Biochemist: The target is a bacterial integron cassette protein, with this sequence: MKSSKPGEATSVSVENITPFGIWLYVKDKEYFLNYKDYPYFKDQTLNAIQNVQLLHGFHLYWPELDVDLEIDNLENPEKYPLKYNKQ

The starting minibinder is: QSYYEQAREAMERFARAGGGASPAERAEFERLLRRLAALPPASPEWREVYRRMRRTPMDHKLRRFARRAAQ

Here is the predicted structure of the unmutated complex.
Amino acid sequence: MKSSKPGEATSVSVENITPFGIWLYVKDKEYFLNYKDYPYFKDQTLNAIQNVQLLHGFHLYWPELDVDLEIDNLENPEKYPLKYNKQ
Amino acid sequence: QSYYEQAREAMERFARAGGGASPAERAEFERLLRRLAALPPASPEWREVYRRMRRTPMDHKLRRFARRAAQ
């Protein structure tokens, strides 16, 4: 976990974990990541899912799951197909 | 402390712990780090180079090493 400036450490969080997906809050927006499109989060521990970092203001990383996503991917899925690629 | 310096320190910790990476893997990662240092942070070109770097074998090894050290 990186030590943070005010705002950076709190600019990303998993707000809710449901049977169908997770609610991710990034900066001032919420995103629902359903398990069908984001299977990396299915059947994972609460701690692993909640341990998310916002890197360089645009890149999302879950260190325990080794999952890479980007804010741009969440906002523009047609530009970045929603299949898992090692990044 | 810059991202470049943090990444170099991670490579040094990995090597001191006996981590193995070929010269080609190290050179590729270092080239990408130098490109990142020469680009405006988080610019479109910076992000493209960063995405490429995240897919390198060296970066995967560093992430795996950091994850194991945290357990």

All structures and effects discussed here come from computation, not experiment.

What happens with the binder edits Y3F/A42V?

Structural biologist: Computed binding goes up, and this variant becomes the incumbent. In helix 1, F3 lies against target H56 as the tyrosine did, so that contact needs no hydroxyl. Loop residue A42 only grazed H56, whereas the larger valine rests on target F58. The added nonpolar contact may help, though the two edits cannot be separated.

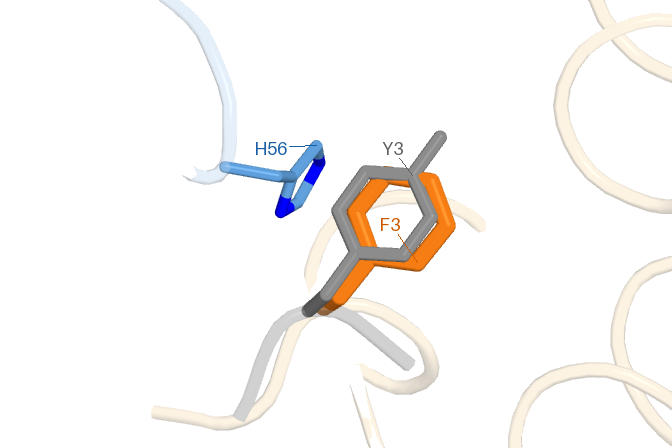
Y3F beside target H56, with the old side chain gray, the new one orange and target residues blue. These views use one predicted model apiece and draw its polar contacts as dashes; the discussion ignores those that don't recur across predictions.

Biochemist: What about R54W/H60R?

Structural biologist: The modelled interaction gets stronger, and both edits carry forward. In helix 3, R54 lay against target H59 and Y61 and formed a salt bridge with D68. Tryptophan contacts all three, hydrogen-bonds to D68 and also reaches target L55, so its broad ring and NH seem suited to this mixed surface. Position 60, in helix 4, gives up a marginal contact with target D66. Elsewhere, binder Y50 gains a hydrogen bond to H59, while binder R63 loses its salt bridge to D68.

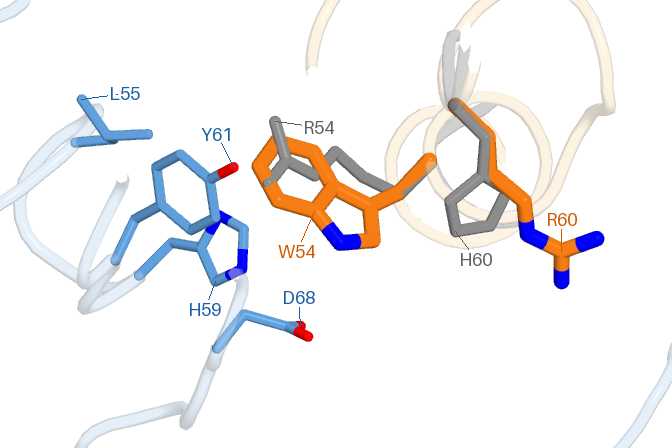
R54W/H60R with target L55, H59, Y61 and D68, the old binder laid onto the new pose.

Biochemist: How does V42G/D59G fare?

Structural biologist: It scores far below the incumbent, with no reliable binding pose. Glycine removes the valine side chain that met target F58. Binder D59 has no stable target contact, but a flexible glycine there could loosen helix 4. Either edit might be responsible.

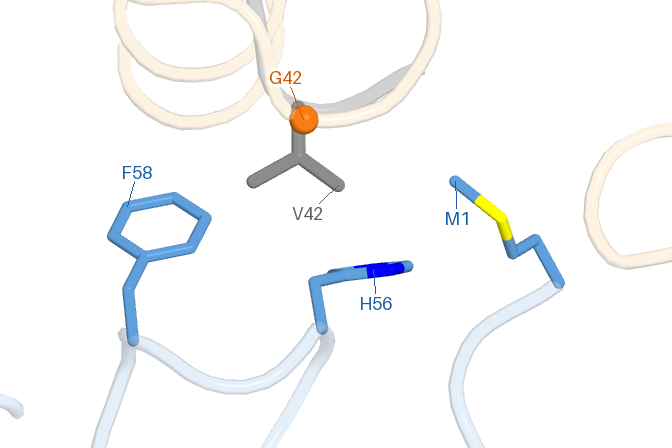
V42G overlaid on the earlier pose, near target M1, H56 and F58.

Biochemist: And R35F/R52Q?

Structural biologist: That pair is predicted to be very damaging, and the binder's placement becomes uncertain. Neither R35 in helix 2 nor R52 in helix 3 steadily touches the target, so the contacts do not explain the loss.

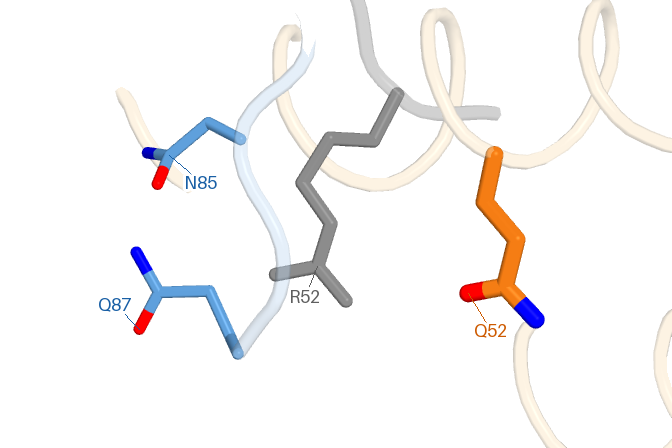
R52Q overlaid on the earlier pose, near target N85 and Q87.

Biochemist: What does E48Y/R63A do?

Structural biologist: Computed binding goes down sharply, leaving no dependable pose. In the incumbent, R63 of helix 4 leans on target Y61 and pairs with D66, and alanine has neither the reach nor the charge for that. E48 in helix 3 makes no lasting target contact, although its replacement may contribute too.

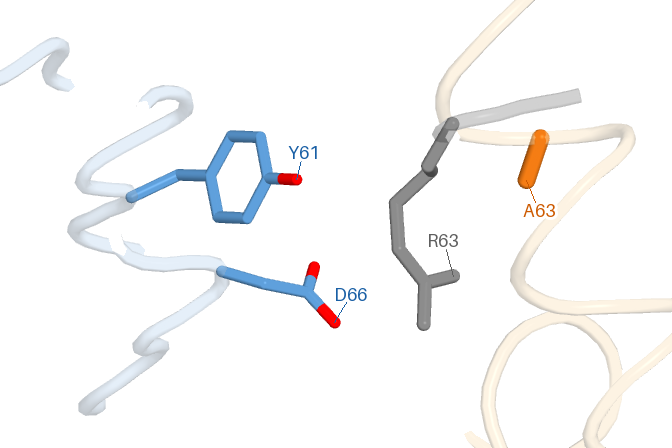
R63A placed on the earlier pose, with target Y61 and D66.

Biochemist: How about E48M/R52W?

Structural biologist: This is expected to be a much weaker binder, and it cannot be placed with confidence. Two charged helix 3 residues become hydrophobic, but neither had a steady partner on the target, so no lost contact accounts for the result.

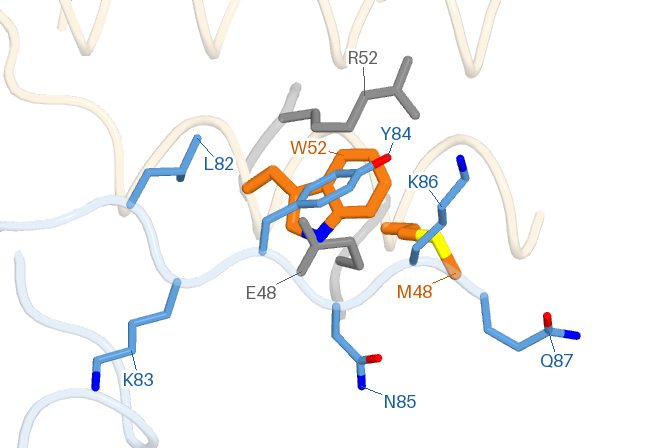
E48M/R52W beside the target stretch from L82 to Q87.

Biochemist: Where does F3Y/R63M land?

Structural biologist: It scores far below the incumbent, without a trustworthy pose. Both aromatic residues at position 3 have already shown they can meet target H56, which casts more suspicion on R63M. Methionine might still cover target Y61, but it cannot form arginine's salt bridge with D66.

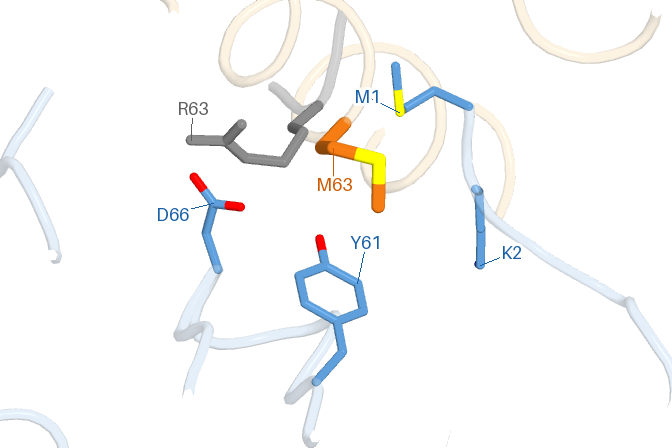
R63M with target M1, K2, Y61 and D66.

Biochemist: What follows from R51E/R52K?

Structural biologist: The modelled interaction gets much weaker, and the pose is unresolved. Binder R51, in helix 3, forms a salt bridge with target E70, and glutamate would turn that attraction into repulsion. This seems a likelier cause than the charge-preserving R52K, though neither is tested alone.

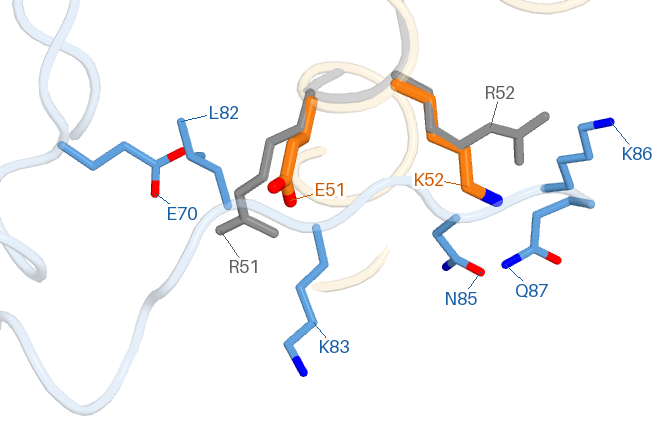
R51E/R52K on the earlier pose, with target residues including E70, K83 and N85.

Biochemist: And W46Y/W54R?

Structural biologist: Together they are predicted to be highly damaging, with no convincing pose. In helix 3, W46 covers target H56 and F58, while W54 spans target L55, H59, Y61 and D68. Exchanging them for a smaller ring and a flexible charged chain plausibly reduces packing at both sites.

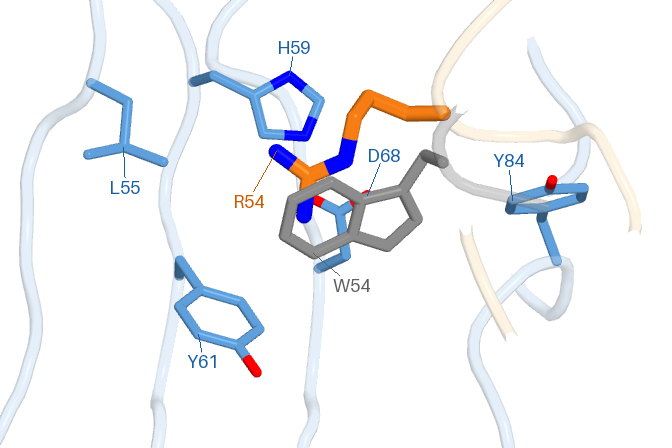
W54R among target L55, H59, Y61, D68 and Y84.

Biochemist: What is the result for F3Q/P41D?

Structural biologist: Computed binding falls a long way, and no clear pose emerges. Glutamine removes the ring that sits against target H56. Binder P41 has no regular target contact, but its rigidity may shape the loop that presents V42. The loss could come from either change.

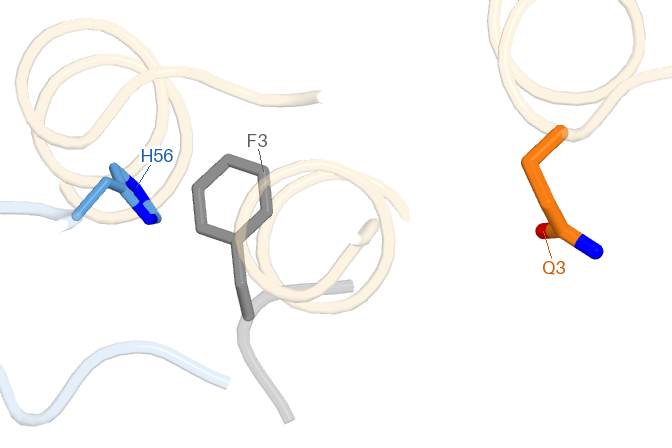
F3Q superimposed on the earlier pose, next to target H56.

Biochemist: What about M53Q by itself?

Structural biologist: It is expected to be a far weaker binder, with an uncertain pose. M53 in helix 3 has no persistent target contact, so the contacts give no explanation. One possibility is that methionine supports the binder's own hydrophobic packing in a way that polar glutamine cannot.

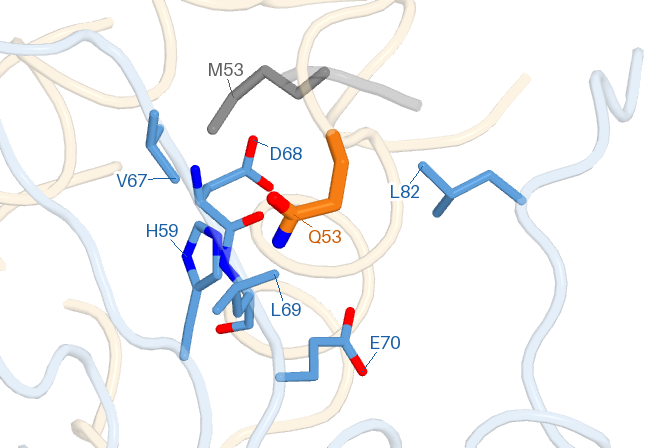
M53Q on the earlier pose, with target residues including H59, D68 and E70.

Biochemist: How does R47Q/R51T compare?

Structural biologist: It scores far below the incumbent and has no reliable placement. In helix 3, R47 lies on target F58 and forms a salt bridge with D72, while R51 pairs with target E70. Neutral side chains can make neither bridge, which suggests that this acidic patch favors positive partners.

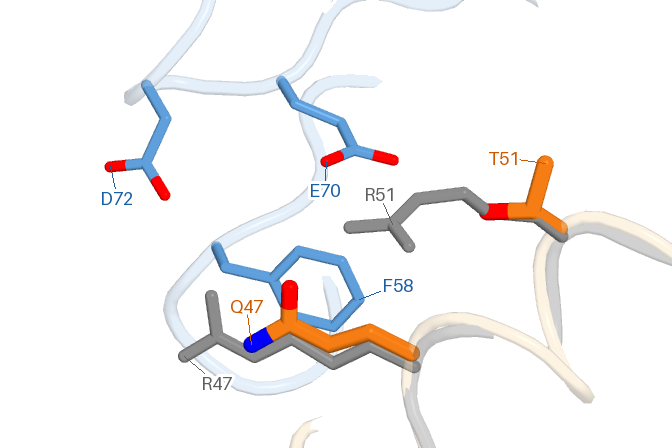
R47Q/R51T overlaid on the earlier pose, with target F58, E70 and D72.

Biochemist: And the combination V42G/W54R?

Structural biologist: The modelled interaction gets far weaker, and the pose shifts. G42 loses the contact with target F58. R54 touches target H59 and Y61, hydrogen-bonds to H59 and restores the D68 salt bridge, but misses L55. Binder Y50 also loses its hydrogen bond to H59. The new polar contacts apparently cannot make up for what the two edits remove.

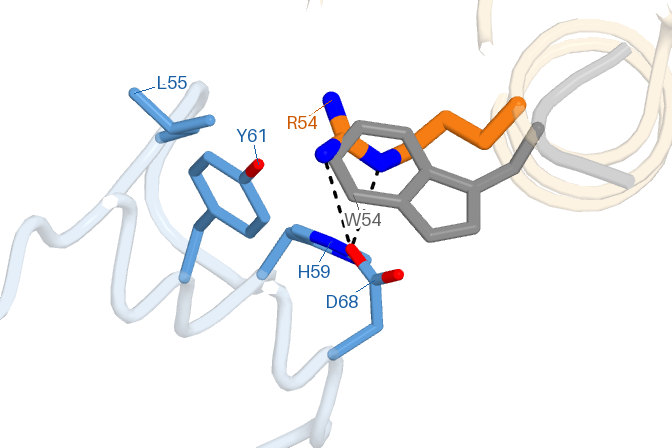
W54R with target L55, H59, Y61 and D68.

Biochemist: What does Y50L do?

Structural biologist: This edit is predicted to be severely damaging, leaving the pose in doubt. From helix 3, Y50 nestles against target H56, F58 and H59 and hydrogen-bonds to H59. Leucine has neither the flat ring nor the hydroxyl, so hydrophobicity alone seems insufficient here.

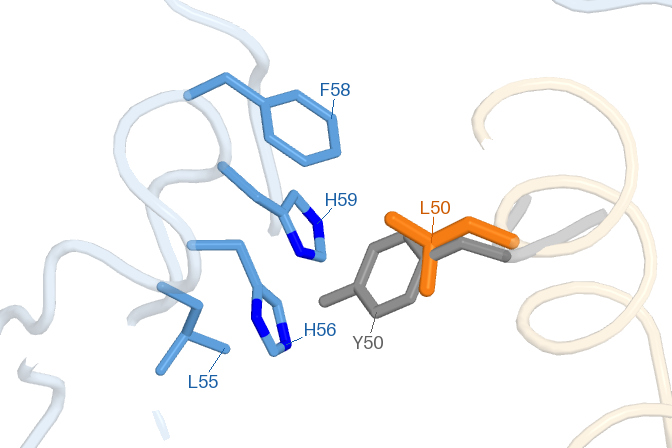
Y50L placed on the earlier pose, among target L55, H56, F58 and H59.

Biochemist: How does E48D/R55E turn out?

Structural biologist: Computed binding goes down steeply, with no credible pose. In helix 3, E48 has no steady target partner and R55 only brushes target K83 and Y84. Those contacts do not explain the drop, since glutamate near a lysine might even look attractive. Aspartate's poorer fit in helices could play a part.

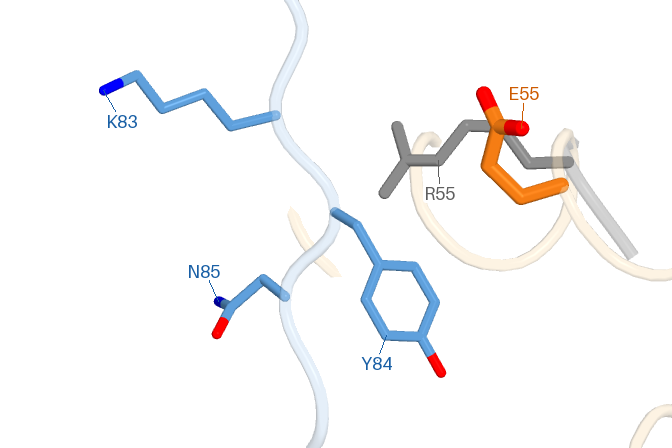
R55E overlaid on the earlier pose, near target K83, Y84 and N85.

Biochemist: What about R67L?

Structural biologist: It is predicted to be advantageous, and the variant becomes the incumbent. In helix 4, R67 lay against target P63, E64 and D66, with a salt bridge to D66. Leucine keeps only the P63 and E64 contacts, while binder R63 gains a hydrogen bond to target Y61. A compact nonpolar side chain may suit the proline ring better, or the benefit may come through R63.

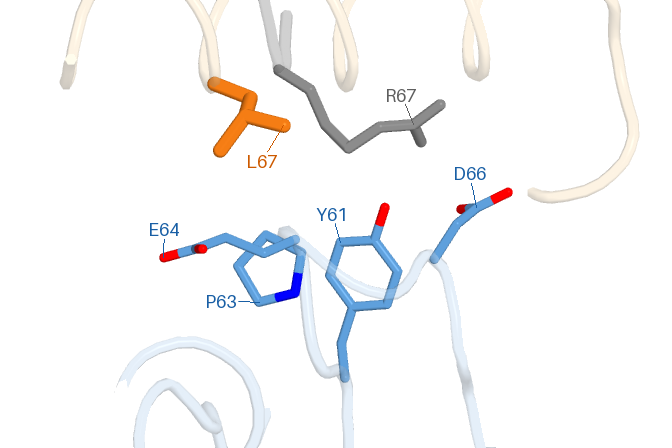
R67L with target Y61, P63, E64 and D66.

Biochemist: And D59S?

Structural biologist: The edit is predicted to be tolerated, scoring about level with the incumbent, and is not carried forward. Serine in helix 4 makes a hydrogen bond to target K2, where aspartate had no stable contact. A bond so near the target's chain end may be too exposed or mobile to add much.

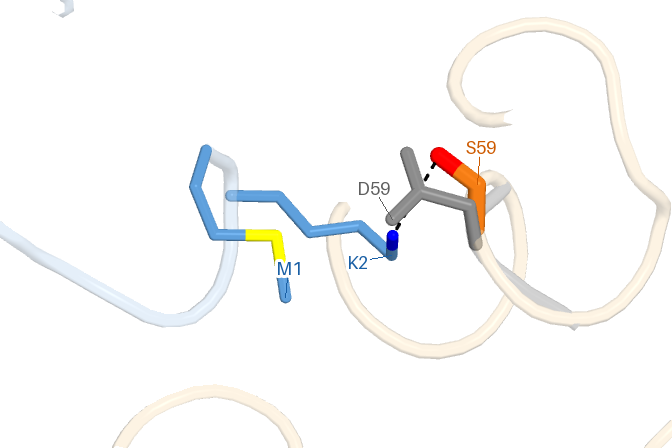
D59S beside target M1 and K2.

Biochemist: What does M53Q do with L67 in the binder?

Structural biologist: The modelled interaction again gets much weaker, and the pose is unreliable. M53 still lacks a steady target contact. The same result in both backgrounds fits a structural role within the binder, though that remains an inference.

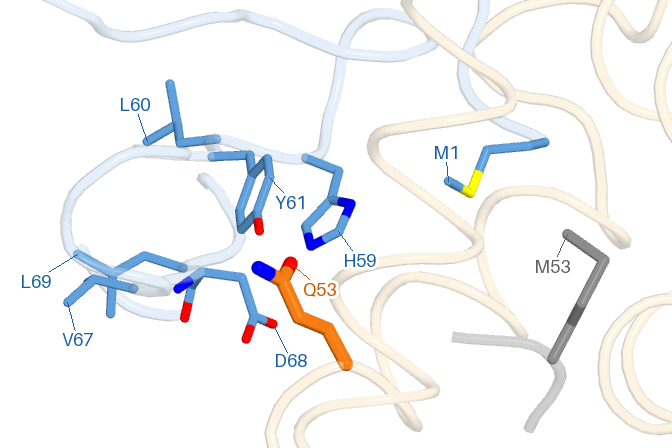
M53Q on the earlier pose, with target residues including H59, Y61 and D68.

Biochemist: How does R47Q/R63K fare?

Structural biologist: It is expected to be a much weaker binder, with no well-defined pose. Glutamine cannot keep R47's salt bridge to target D72 and may cover F58 less well. Lysine preserves the charge at binder position 63 but lacks the flat guanidinium group, which may matter for packing and hydrogen bonding with target Y61. Their separate effects are unknown.

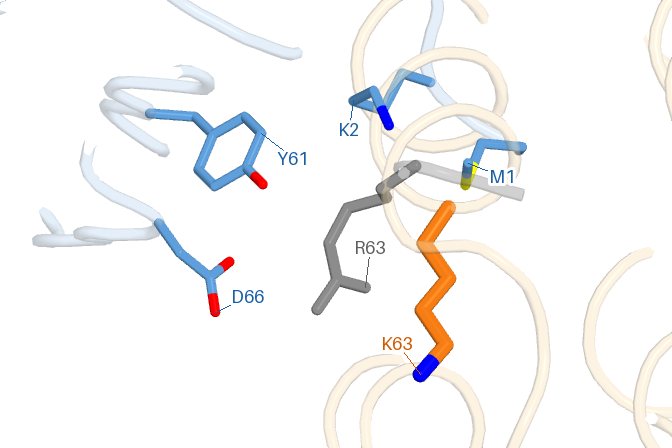
R63K superimposed on the earlier pose, with target M1, K2, Y61 and D66.

Biochemist: Which design is best overall?

Structural biologist: The one carrying Y3F/A42V/R54W/H60R/R67L, which scores far above the start and has a confidently predicted interface. Its sequence is: QSFYEQAREAMERFARAGGGASPAERAEFERLLRRLAALPPVSPEWREVYRRMWRTPMDRKLRRFALRAAQ

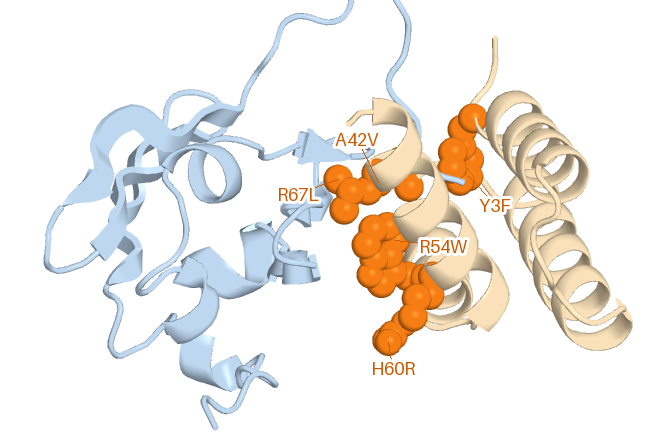
The final complex, with the target pale blue, the binder pale orange and side chains that differ from the start as orange spheres.

Biochemist: So what does this target want from a binder?

Structural biologist: The predictions favor an aromatic face on helix 3, with W46, Y50 and W54 covering target L55, H56, F58, H59 and Y61 and making hydrogen bonds to H59 and D68. Nonpolar F3 and V42 on the binder extend that cover over H56 and F58. Alongside, they favor arginines at binder positions 47 and 51 for target D72 and E70, arginine at 63 against target Y61, and leucine at 67 against target P63 and E64. Methionine at binder position 53 is favored despite having no steady target contact.

The evidence is cleanest for positions 50, 53 and 67, where single edits change the outcome, while the rest comes from pairs. The predictions argue against shrinking the aromatic residues, neutralizing or reversing the arginines facing E70 and D72, replacing R63, or putting glycine at 42 or glutamine at 53. They also caution against assuming that residues outside the interface are free to change, or that a salt bridge always beats good packing.